# Mutating a minibinder against a DsrE family protein

The target is a DsrE family protein from Meiothermus.

Target sequence: MSLKKLIFFVTSGPANPSQATRAFRFAKTAHAEGLPAEVRLAGEAVLFARTQEFAALPSDSPLREHMQAVMDTPEIKVTLCPVSAQRHVLTKEHLVHPRFEFKYLAKVLREVSEGSAEFIYLG

Starting binder sequence: MKIKRPPNKNGYMIVTVPATNGDSVHFILPANVPEEHVKVVEKLIEDLMKNEPEFRGARVTVIAAETLEEAIEIAEKLREAIREAAKQ

Modelled complex:
């Protein structure tokens, strides 16, 4: 059994929420298939991790549904690019869930080079 | 469906799923990923078609790139072309 993690990279923000919606749904699917999964938010997509942004999502929003399911699944990690977060003045206190964490790109690349992760860039 | 990997395993592949409404999904990953990861991407494409009807029947394409930067550029060009084609 392979335990190599899949990291879904999303950079599209609230102006086009479909990619983030897919990323959270795909992470659930990968987890259901027995693979460790991570959603990595970068660029404008870091804004989805903001508490007030999540709270503003409609109750029937597919994005809200899939994000909530991921937040309820501790094995699925959600990480933010710190550079992108700084650009939007987003700190740990702004994050919708305490398990969301900042993760430098260098660590992602190190995980890939060590064979413990692969990334799938969605945009 | 089955993803056919490019011959050069030292680069990246762009797996593109176009929708008839001009939307598209592009999976960019190393061409040499383990087969179980390719199988998961195949399931993600099936999931995409199941959940989003505009993708049903899409012809999935695979294009090779030497670098991640090139792969992103190709994917952006494909996204623009798919969007433009849907305006007809």
């Amino acid at each position: 059994m392979s335990l190599k993690k899949l990291i879904f990279f999303v950079t599209s923000g609230p102006a086009n929420p479909s990619q983030a919606t897919r990323a959270f749904r795909f992470a659930k699917t990968a987890h259901a298939e027995g693979l460790p999964a991570e959603v990595r938010l970068a660029g404008e997509a870091v804004l989805f991790a903001r508490t007030q942004e999540f709270a503003a999502l409609p109750s029937d929003s597919p994005l809200r549904e899939h994000m909530q399911a991921v937040m309820d699944t501790p094995e699925i990690k959600v990480t933010l690019c710190p550079v992108s977060a700084q650009r939007h003045v987003l700190t740990k206190e702004h994050l919708v869930h305490p398990r969301f964490e900042f993760k430098y790109l260098a660590k992602v690349l190190r995980e890939v080079s060590e064979g413990s992760a692969e990334f799938i860039y969605l945009g | 469906m089955k993803i056919k990997r490019p011959p050069n395993k030292n680069g990246y592949m762009i797996v593109t799923v176009p929708a008839t409404n001009g939307d598209s999904v592009h999976f960019i990953l190393p061409a040499n990923v383990p087969e179980e990861h390719v199988k998961v991407v195949e399931k993600l494409i099936e999931d995409l078609m199941k959940n989003e009807p505009e993708f049903r029947g899409a012809r999935v394409t695979v294009i090779a790139a030497e670098t991640l930067e090139e792969a992103i550029e190709i994917a952006e060009k494909l996204r623009e072309a798919i969007r433009e084609a849907a305006k007809q």

All structures and effects on binding here are computed predictions, not measurements.

## 1. Positions 27, 36 and 47

Do tyrosine in place of the binder's Phe27, glutamine in place of Glu36 and leucine in place of Asp47 favour or disfavour binding? They strongly disfavour predicted binding, so the starting design stays.

Phe27 rests against target Phe26, Ile120 and Leu122, whereas tyrosine keeps only Ile120. Gln36 loses a hydrogen bond to target Ser2, and Leu47 a salt bridge to target Arg25. Any of these losses could be responsible.

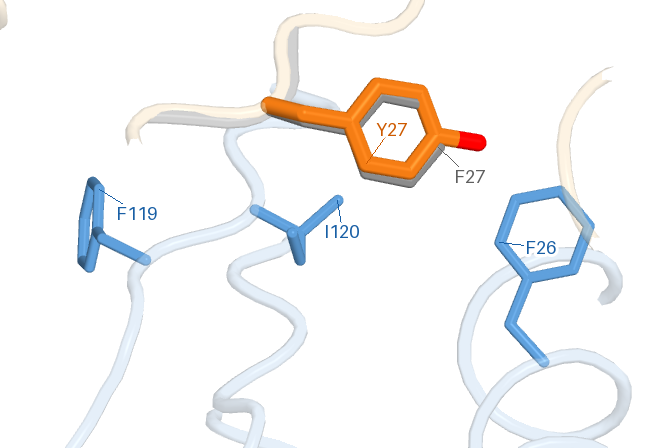
Tyrosine (orange) in place of Phe27 (gray, overlaid on the new pose), with target Phe26, Phe119 and Ile120 (blue). Here and below, any dashes link polar atoms that lie close in one sampled model; the text counts only contacts that most of the models share.

## 2. Position 79

Good or bad for binding: lysine in place of Arg79? Bad, by prediction, and the mutant is dropped.

Arginine brushes target Gln19 and Leu122, while lysine finds no steady partner. Binder Ile28 also loses its backbone hydrogen bond to target Tyr121. Preserving charge need not preserve an interface.

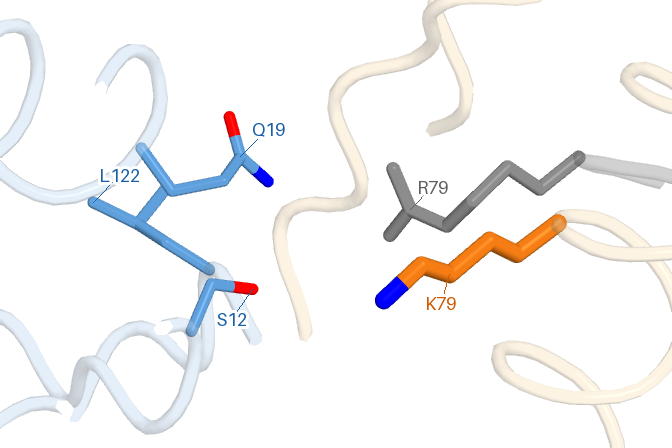
Lysine in place of Arg79, with target Ser12, Gln19 and Leu122.

## 3. Positions 36 and 37

Do lysine in place of Glu36 and isoleucine in place of His37 damage binding? They don't; predicted binding improves, and this mutant becomes the running best.

In the binder's first helix, position 36 trades target Ser2 for Leu35, while Ile37 retains target Leu6 and Glu118 but leaves Lys4. Isoleucine and lysine's hydrocarbon stem plausibly suit those leucines, though neither can be credited alone.

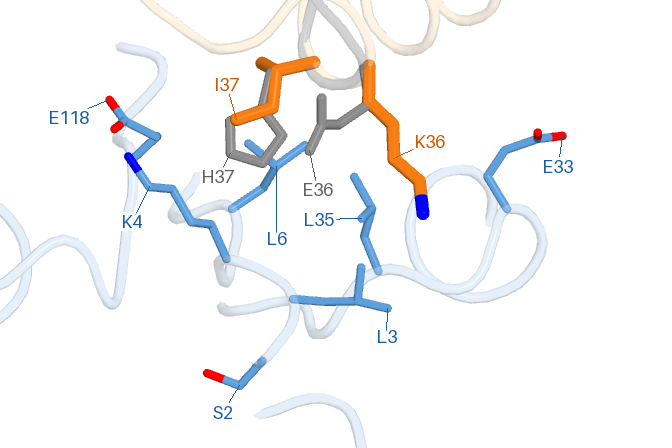
Lysine in place of Glu36 and isoleucine in place of His37, with target Ser2, Leu6, Leu35 and Glu118.

## 4. Positions 23 and 36

Would threonine in place of Asp23 and leucine in place of Lys36 disrupt binding? Yes, modelled binding is badly disrupted, and neither is kept.

Thr23 offers target Arg22 a hydrogen bond where aspartate made a salt bridge. Leu36, although more hydrophobic than lysine, only grazes target Leu35. Lost charge pairing and looser packing may both contribute.

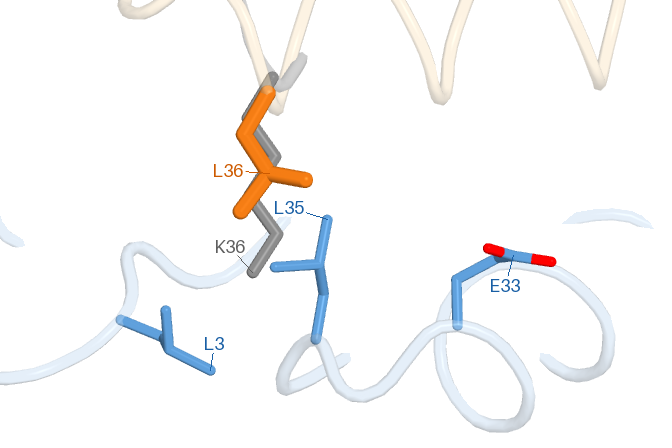
Leucine in place of Lys36, with target Leu3, Glu33 and Leu35.

## 5. Positions 23, 30 and 33

Do glutamate in place of Asp23 and alanine in place of both Pro30 and Val33 favour or disfavour binding? They are predicted to do neither, so the running best stands.

Glu23 preserves the salt bridge to target Arg22. Ala30 gains a backbone hydrogen bond to target Glu118, which Ala33 scarcely reaches, and binder Phe27 loses some packing. Gains and losses may cancel.

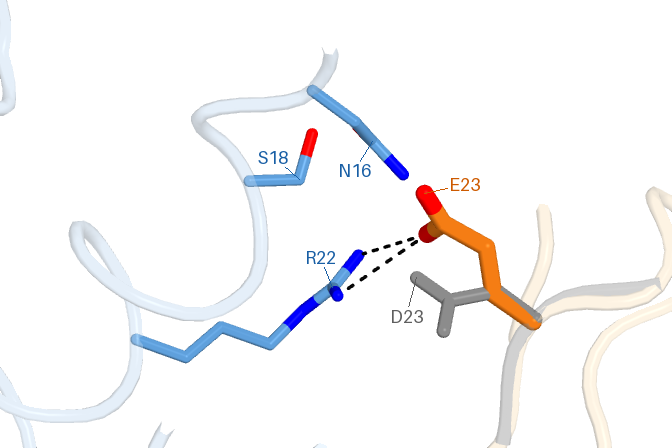
Glutamate in place of Asp23, the old binder overlaid on the new pose, with target Asn16, Ser18 and Arg22.

## 6. Positions 43 and 72

Good or bad for binding: asparagine in place of Lys43 and phenylalanine in place of Ile72? Very bad in the prediction, and both are discarded.

From the binder's second helix, Phe72 reaches target Phe9 and Phe119 as well as Tyr121. Asn43, however, forfeits the salt bridge to target Glu33. The cost could lie in the missing charge or the bulky ring.

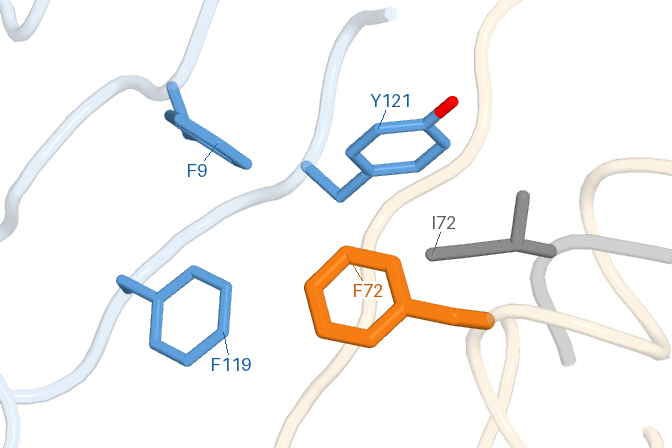
Phenylalanine in place of Ile72, with target Phe9, Phe119 and Tyr121.

## 7. Positions 37, 52 and 55

Do aspartate in place of both Ile37 and Glu52, and leucine in place of Phe55, damage binding? They don't; computed binding is about stable, though the mutant is not adopted.

Asp37 abandons target Leu6 and Glu118, Asp52 bridges to target Arg22 but not Arg25, and Leu55 hardly meets Arg22. The binder also shifts. These contacts don't explain why so little is lost.

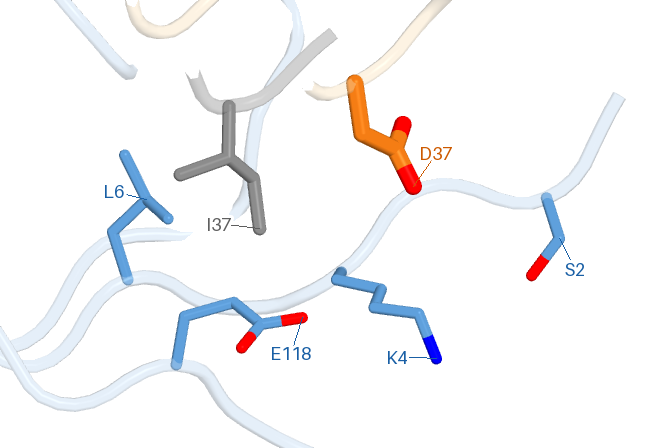
Aspartate in place of Ile37, with target Ser2, Lys4, Leu6 and Glu118.

## 8. Positions 23, 52 and 79

Would glutamate in place of Asp23, aspartate in place of Glu52 and lysine in place of Arg79 disrupt binding? No, they enhance predicted binding, giving a new running best.

The binder repositions. Glu23 keeps its bridge to target Arg22, adding hydrogen bonds to Asn16 and Ser18 and contact with Gln19. Asp52 still pairs with target Arg22 and Arg25, and Lys79 lies against target Tyr121. Lys79 alone hurts the starting design, so its effect probably depends on its surroundings.

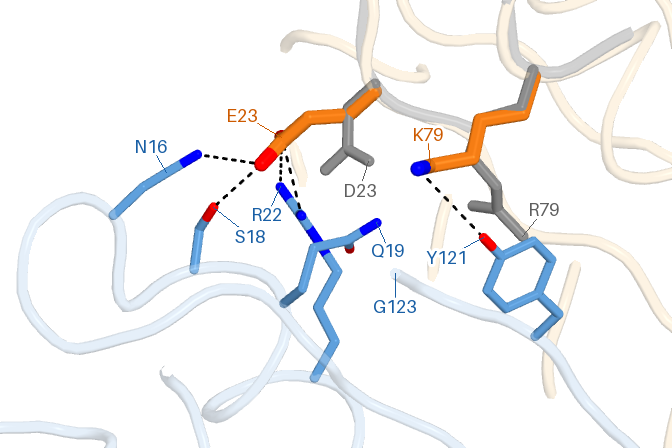
Glutamate in place of Asp23 and lysine in place of Arg79, the old binder overlaid on the new pose, with target Asn16, Ser18, Arg22 and Tyr121.

## 9. Positions 23, 27 and 30

Do glutamine in place of Glu23, leucine in place of Phe27 and isoleucine in place of Pro30 favour or disfavour binding? They heavily disfavour modelled binding and are set aside.

Along the binder's second strand, Leu27 still meets target Ile120, and Ile30 bonds to target Glu118 through its backbone. Gln23 has glutamate's shape but loses the salt bridge to target Arg22, making charge a likely suspect.

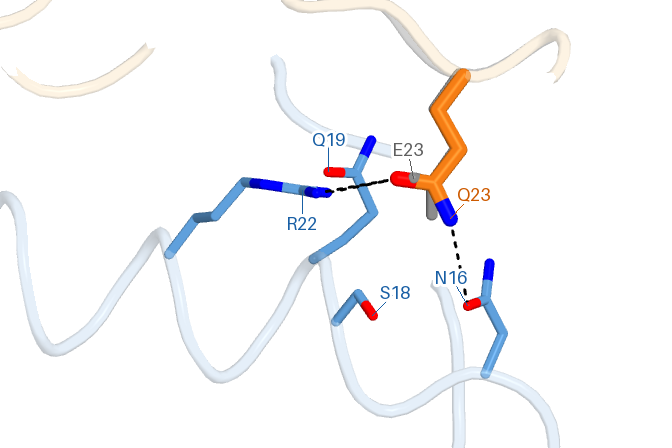
Glutamine in place of Glu23, with target Asn16, Ser18, Gln19 and Arg22.

## 10. Position 33

Good or bad for binding: alanine in place of Val33? Neither, by prediction, and valine stays.

This loop valine only skims target Glu118, and alanine makes no lasting contact. There seems to be little here to lose.

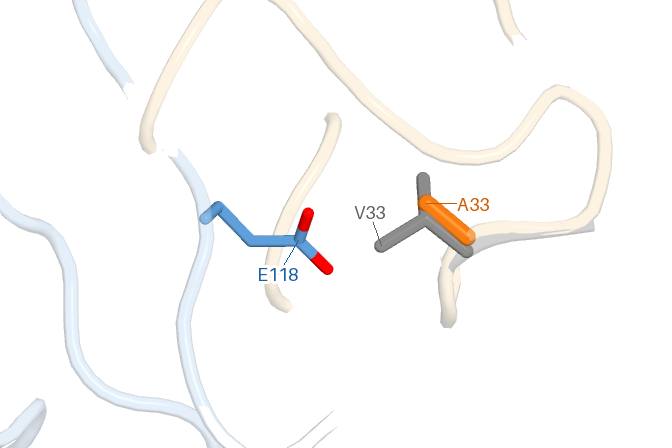
Alanine in place of Val33, with target Glu118.

## 11. Positions 23 and 29

Do tyrosine in place of Glu23 and asparagine in place of Leu29 damage binding? They do; predicted binding suffers, and the running best is unchanged.

Tyr23 retains target Asn16 and Gln19 but releases Ser18 and Arg22. Asn29 swaps packing against target Glu118 for a hydrogen bond. Again, removing the acid at position 23 may be the cost.

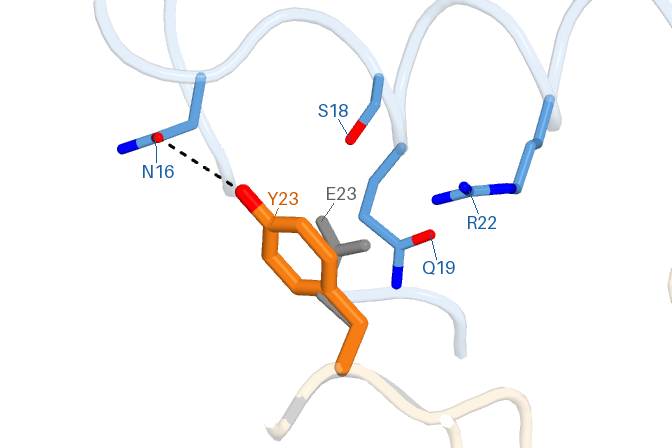
Tyrosine in place of Glu23, with target Asn16, Ser18, Gln19 and Arg22.

## 12. Positions 25 and 55

Would tyrosine in place of Val25 and arginine in place of Phe55 disrupt binding? Yes, severe disruption is predicted, so neither goes forward.

Position 25 leaves target Leu122 for Arg22. Where Phe55 lay against that same arginine, Arg55 brings a positive charge close. Repulsion is a reasonable inference, although the larger Tyr25 may share the blame.

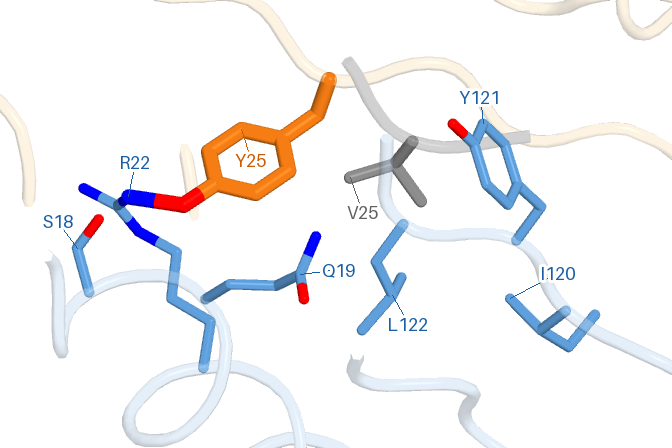
Tyrosine in place of Val25, with target Gln19, Arg22 and Leu122.

## 13. Positions 30, 52 and 68

Do methionine in place of Pro30, serine in place of Asp52 and glutamate in place of Leu68 favour or disfavour binding? They greatly disfavour computed binding and are dropped.

This mutant cannot be placed reliably on the target, so its contacts are unknown. Serine removes an acid paired with target Arg22 and Arg25, glutamate puts charge where leucine met target Val112 and Ser113, and methionine replaces a proline touching target Glu118. Each could matter.

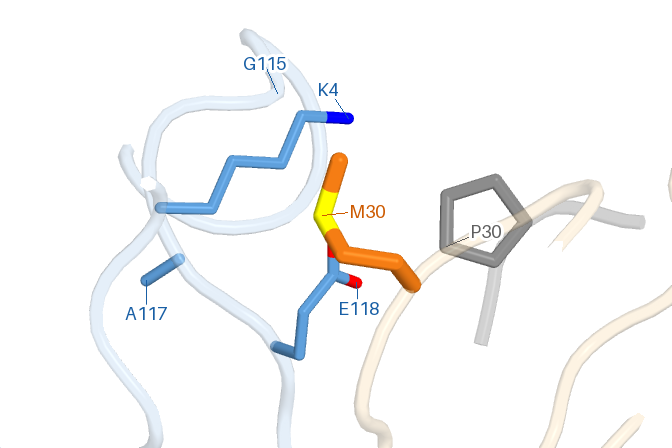
Methionine in place of Pro30, the mutant overlaid on the earlier pose, with target Lys4, Ala117 and Glu118.

## 14. Positions 34, 40 and 55

Good or bad for binding: asparagine in place of Pro34, threonine in place of Val40 and leucine in place of Phe55? Very bad, says the prediction, and none is retained.

Asn34, like proline, just grazes target Lys4. Thr40 keeps target Glu33 and Leu35 but brings a hydroxyl to a partly hydrophobic patch. Leu55 loosens contact with target Arg22, yet also appears in the tolerated seventh mutant. The contacts leave the cause unsettled.

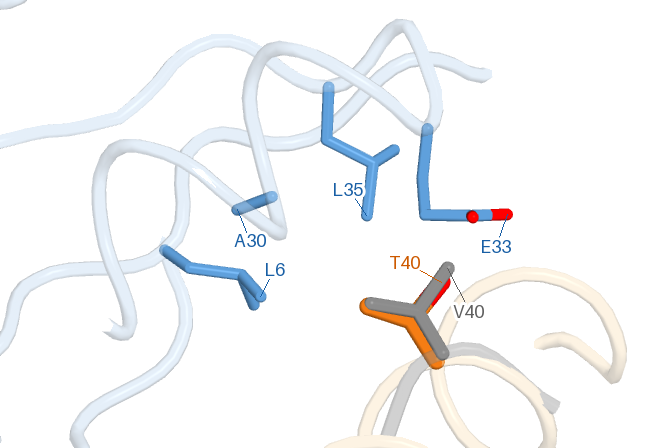
Threonine in place of Val40, with target Leu6, Ala30, Glu33 and Leu35.

## 15. Position 72

Does leucine in place of Ile72 damage binding? It doesn't; modelled binding improves, and leucine joins the running best.

Isoleucine scarcely reaches target Leu109, whereas leucine settles against target Phe119. Hydrogen bonds also appear from binder Ser24 to target Gly123 and from binder Glu76 to target Tyr121. This lone mutation earns the credit, probably because branching farther from the backbone fits better.

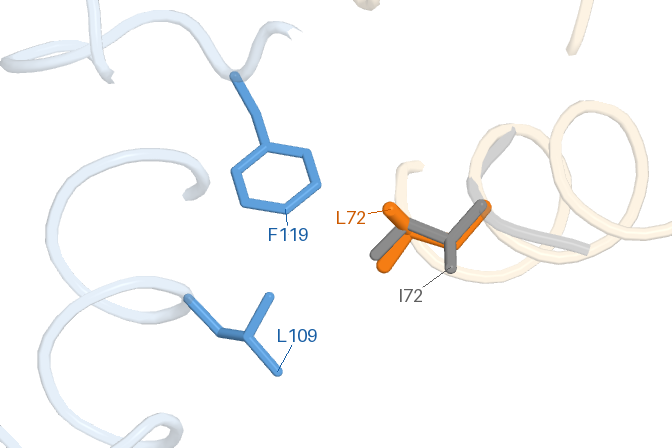
Leucine in place of Ile72, with target Leu109 and Phe119.

## 16. Position 75

Would methionine in place of Ala75 disrupt binding? No, predicted binding looks undisturbed, and alanine stays.

Methionine turns a glancing contact with target Tyr121 into packing, but hydrogen bonds to target Ser18 and Gly123 disappear elsewhere, perhaps offsetting the gain.

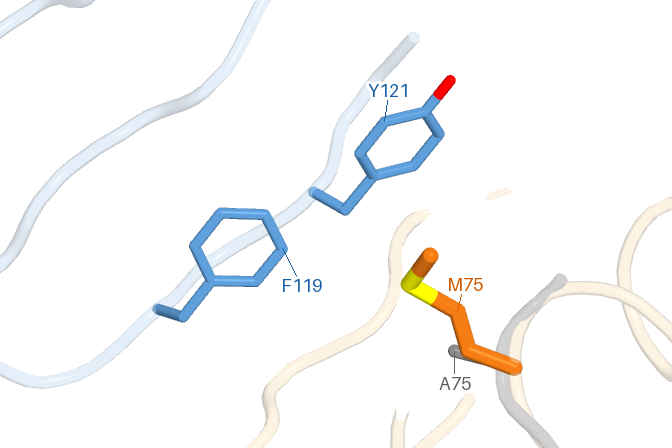
Methionine in place of Ala75, with target Phe119 and Tyr121.

## 17. Positions 23, 34 and 40

Do histidine in place of Glu23 and tyrosine in place of both Pro34 and Val40 favour or disfavour binding? They sharply disfavour predicted binding and are discarded.

Tyr40 spreads beyond valine's contacts, hydrogen bonding to target Thr29 and the backbone of Phe26 and Ala30. But His23 loses the salt bridge to target Arg22, and Tyr34 leaves target Lys4. Added contacts need not mean a better design.

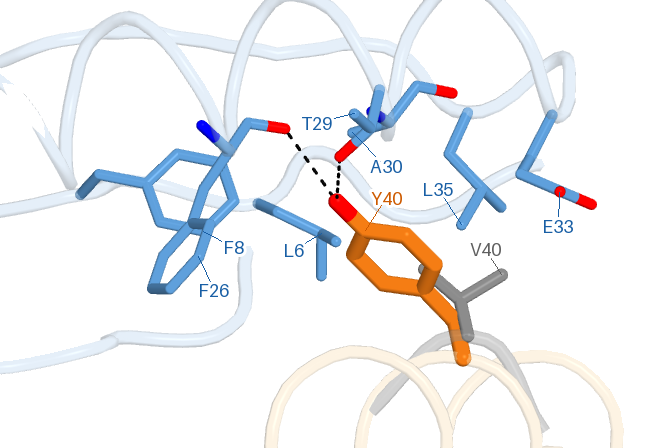
Tyrosine in place of Val40, with target Phe26, Thr29, Ala30, Glu33 and Leu35.

## What the predictions favour

The fifteenth mutant is the overall best, carrying Glu23, Lys36, Ile37, Asp52, Leu72 and Lys79. Its interface is confidently modelled, and its predicted binding is far better than the start's.

Final sequence: MKIKRPPNKNGYMIVTVPATNGESVHFILPANVPEKIVKVVEKLIEDLMKNDPEFRGARVTVIAAETLEEALEIAEKLKEAIREAAKQ

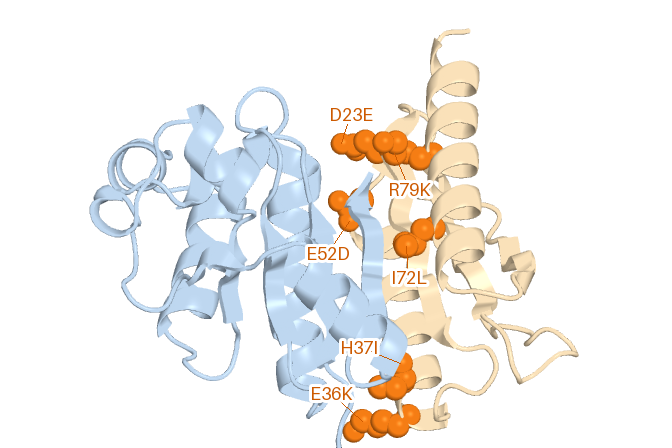
The final complex, with the target pale blue, the binder pale orange and side chains that differ from the start as orange spheres.

The predictions favour acids at binder positions 23, 47, 52 and 54, facing target Arg22 and Arg25, with binder Phe55 alongside, and a lysine at 43 opposite target Glu33. The binder's second strand pairs its backbone with target Phe119, Tyr121 and Gly123, while its Val25 and Phe27 cover target Leu122 and Ile120.

On the helices, they favour hydrocarbon packing: binder Lys36, Ile37 and Val40 around target Leu35, binder Leu44 and Leu48 on target Phe26, binder Leu68 on target Val112, and binder Leu72 on target Phe119, the only gain traced to a single mutation.

Although the evidence comes from combined mutations, the predictions argue against removing the charge at 23 or 43, placing a positive charge at 55, replacing Phe27, or making 40 or 68 polar.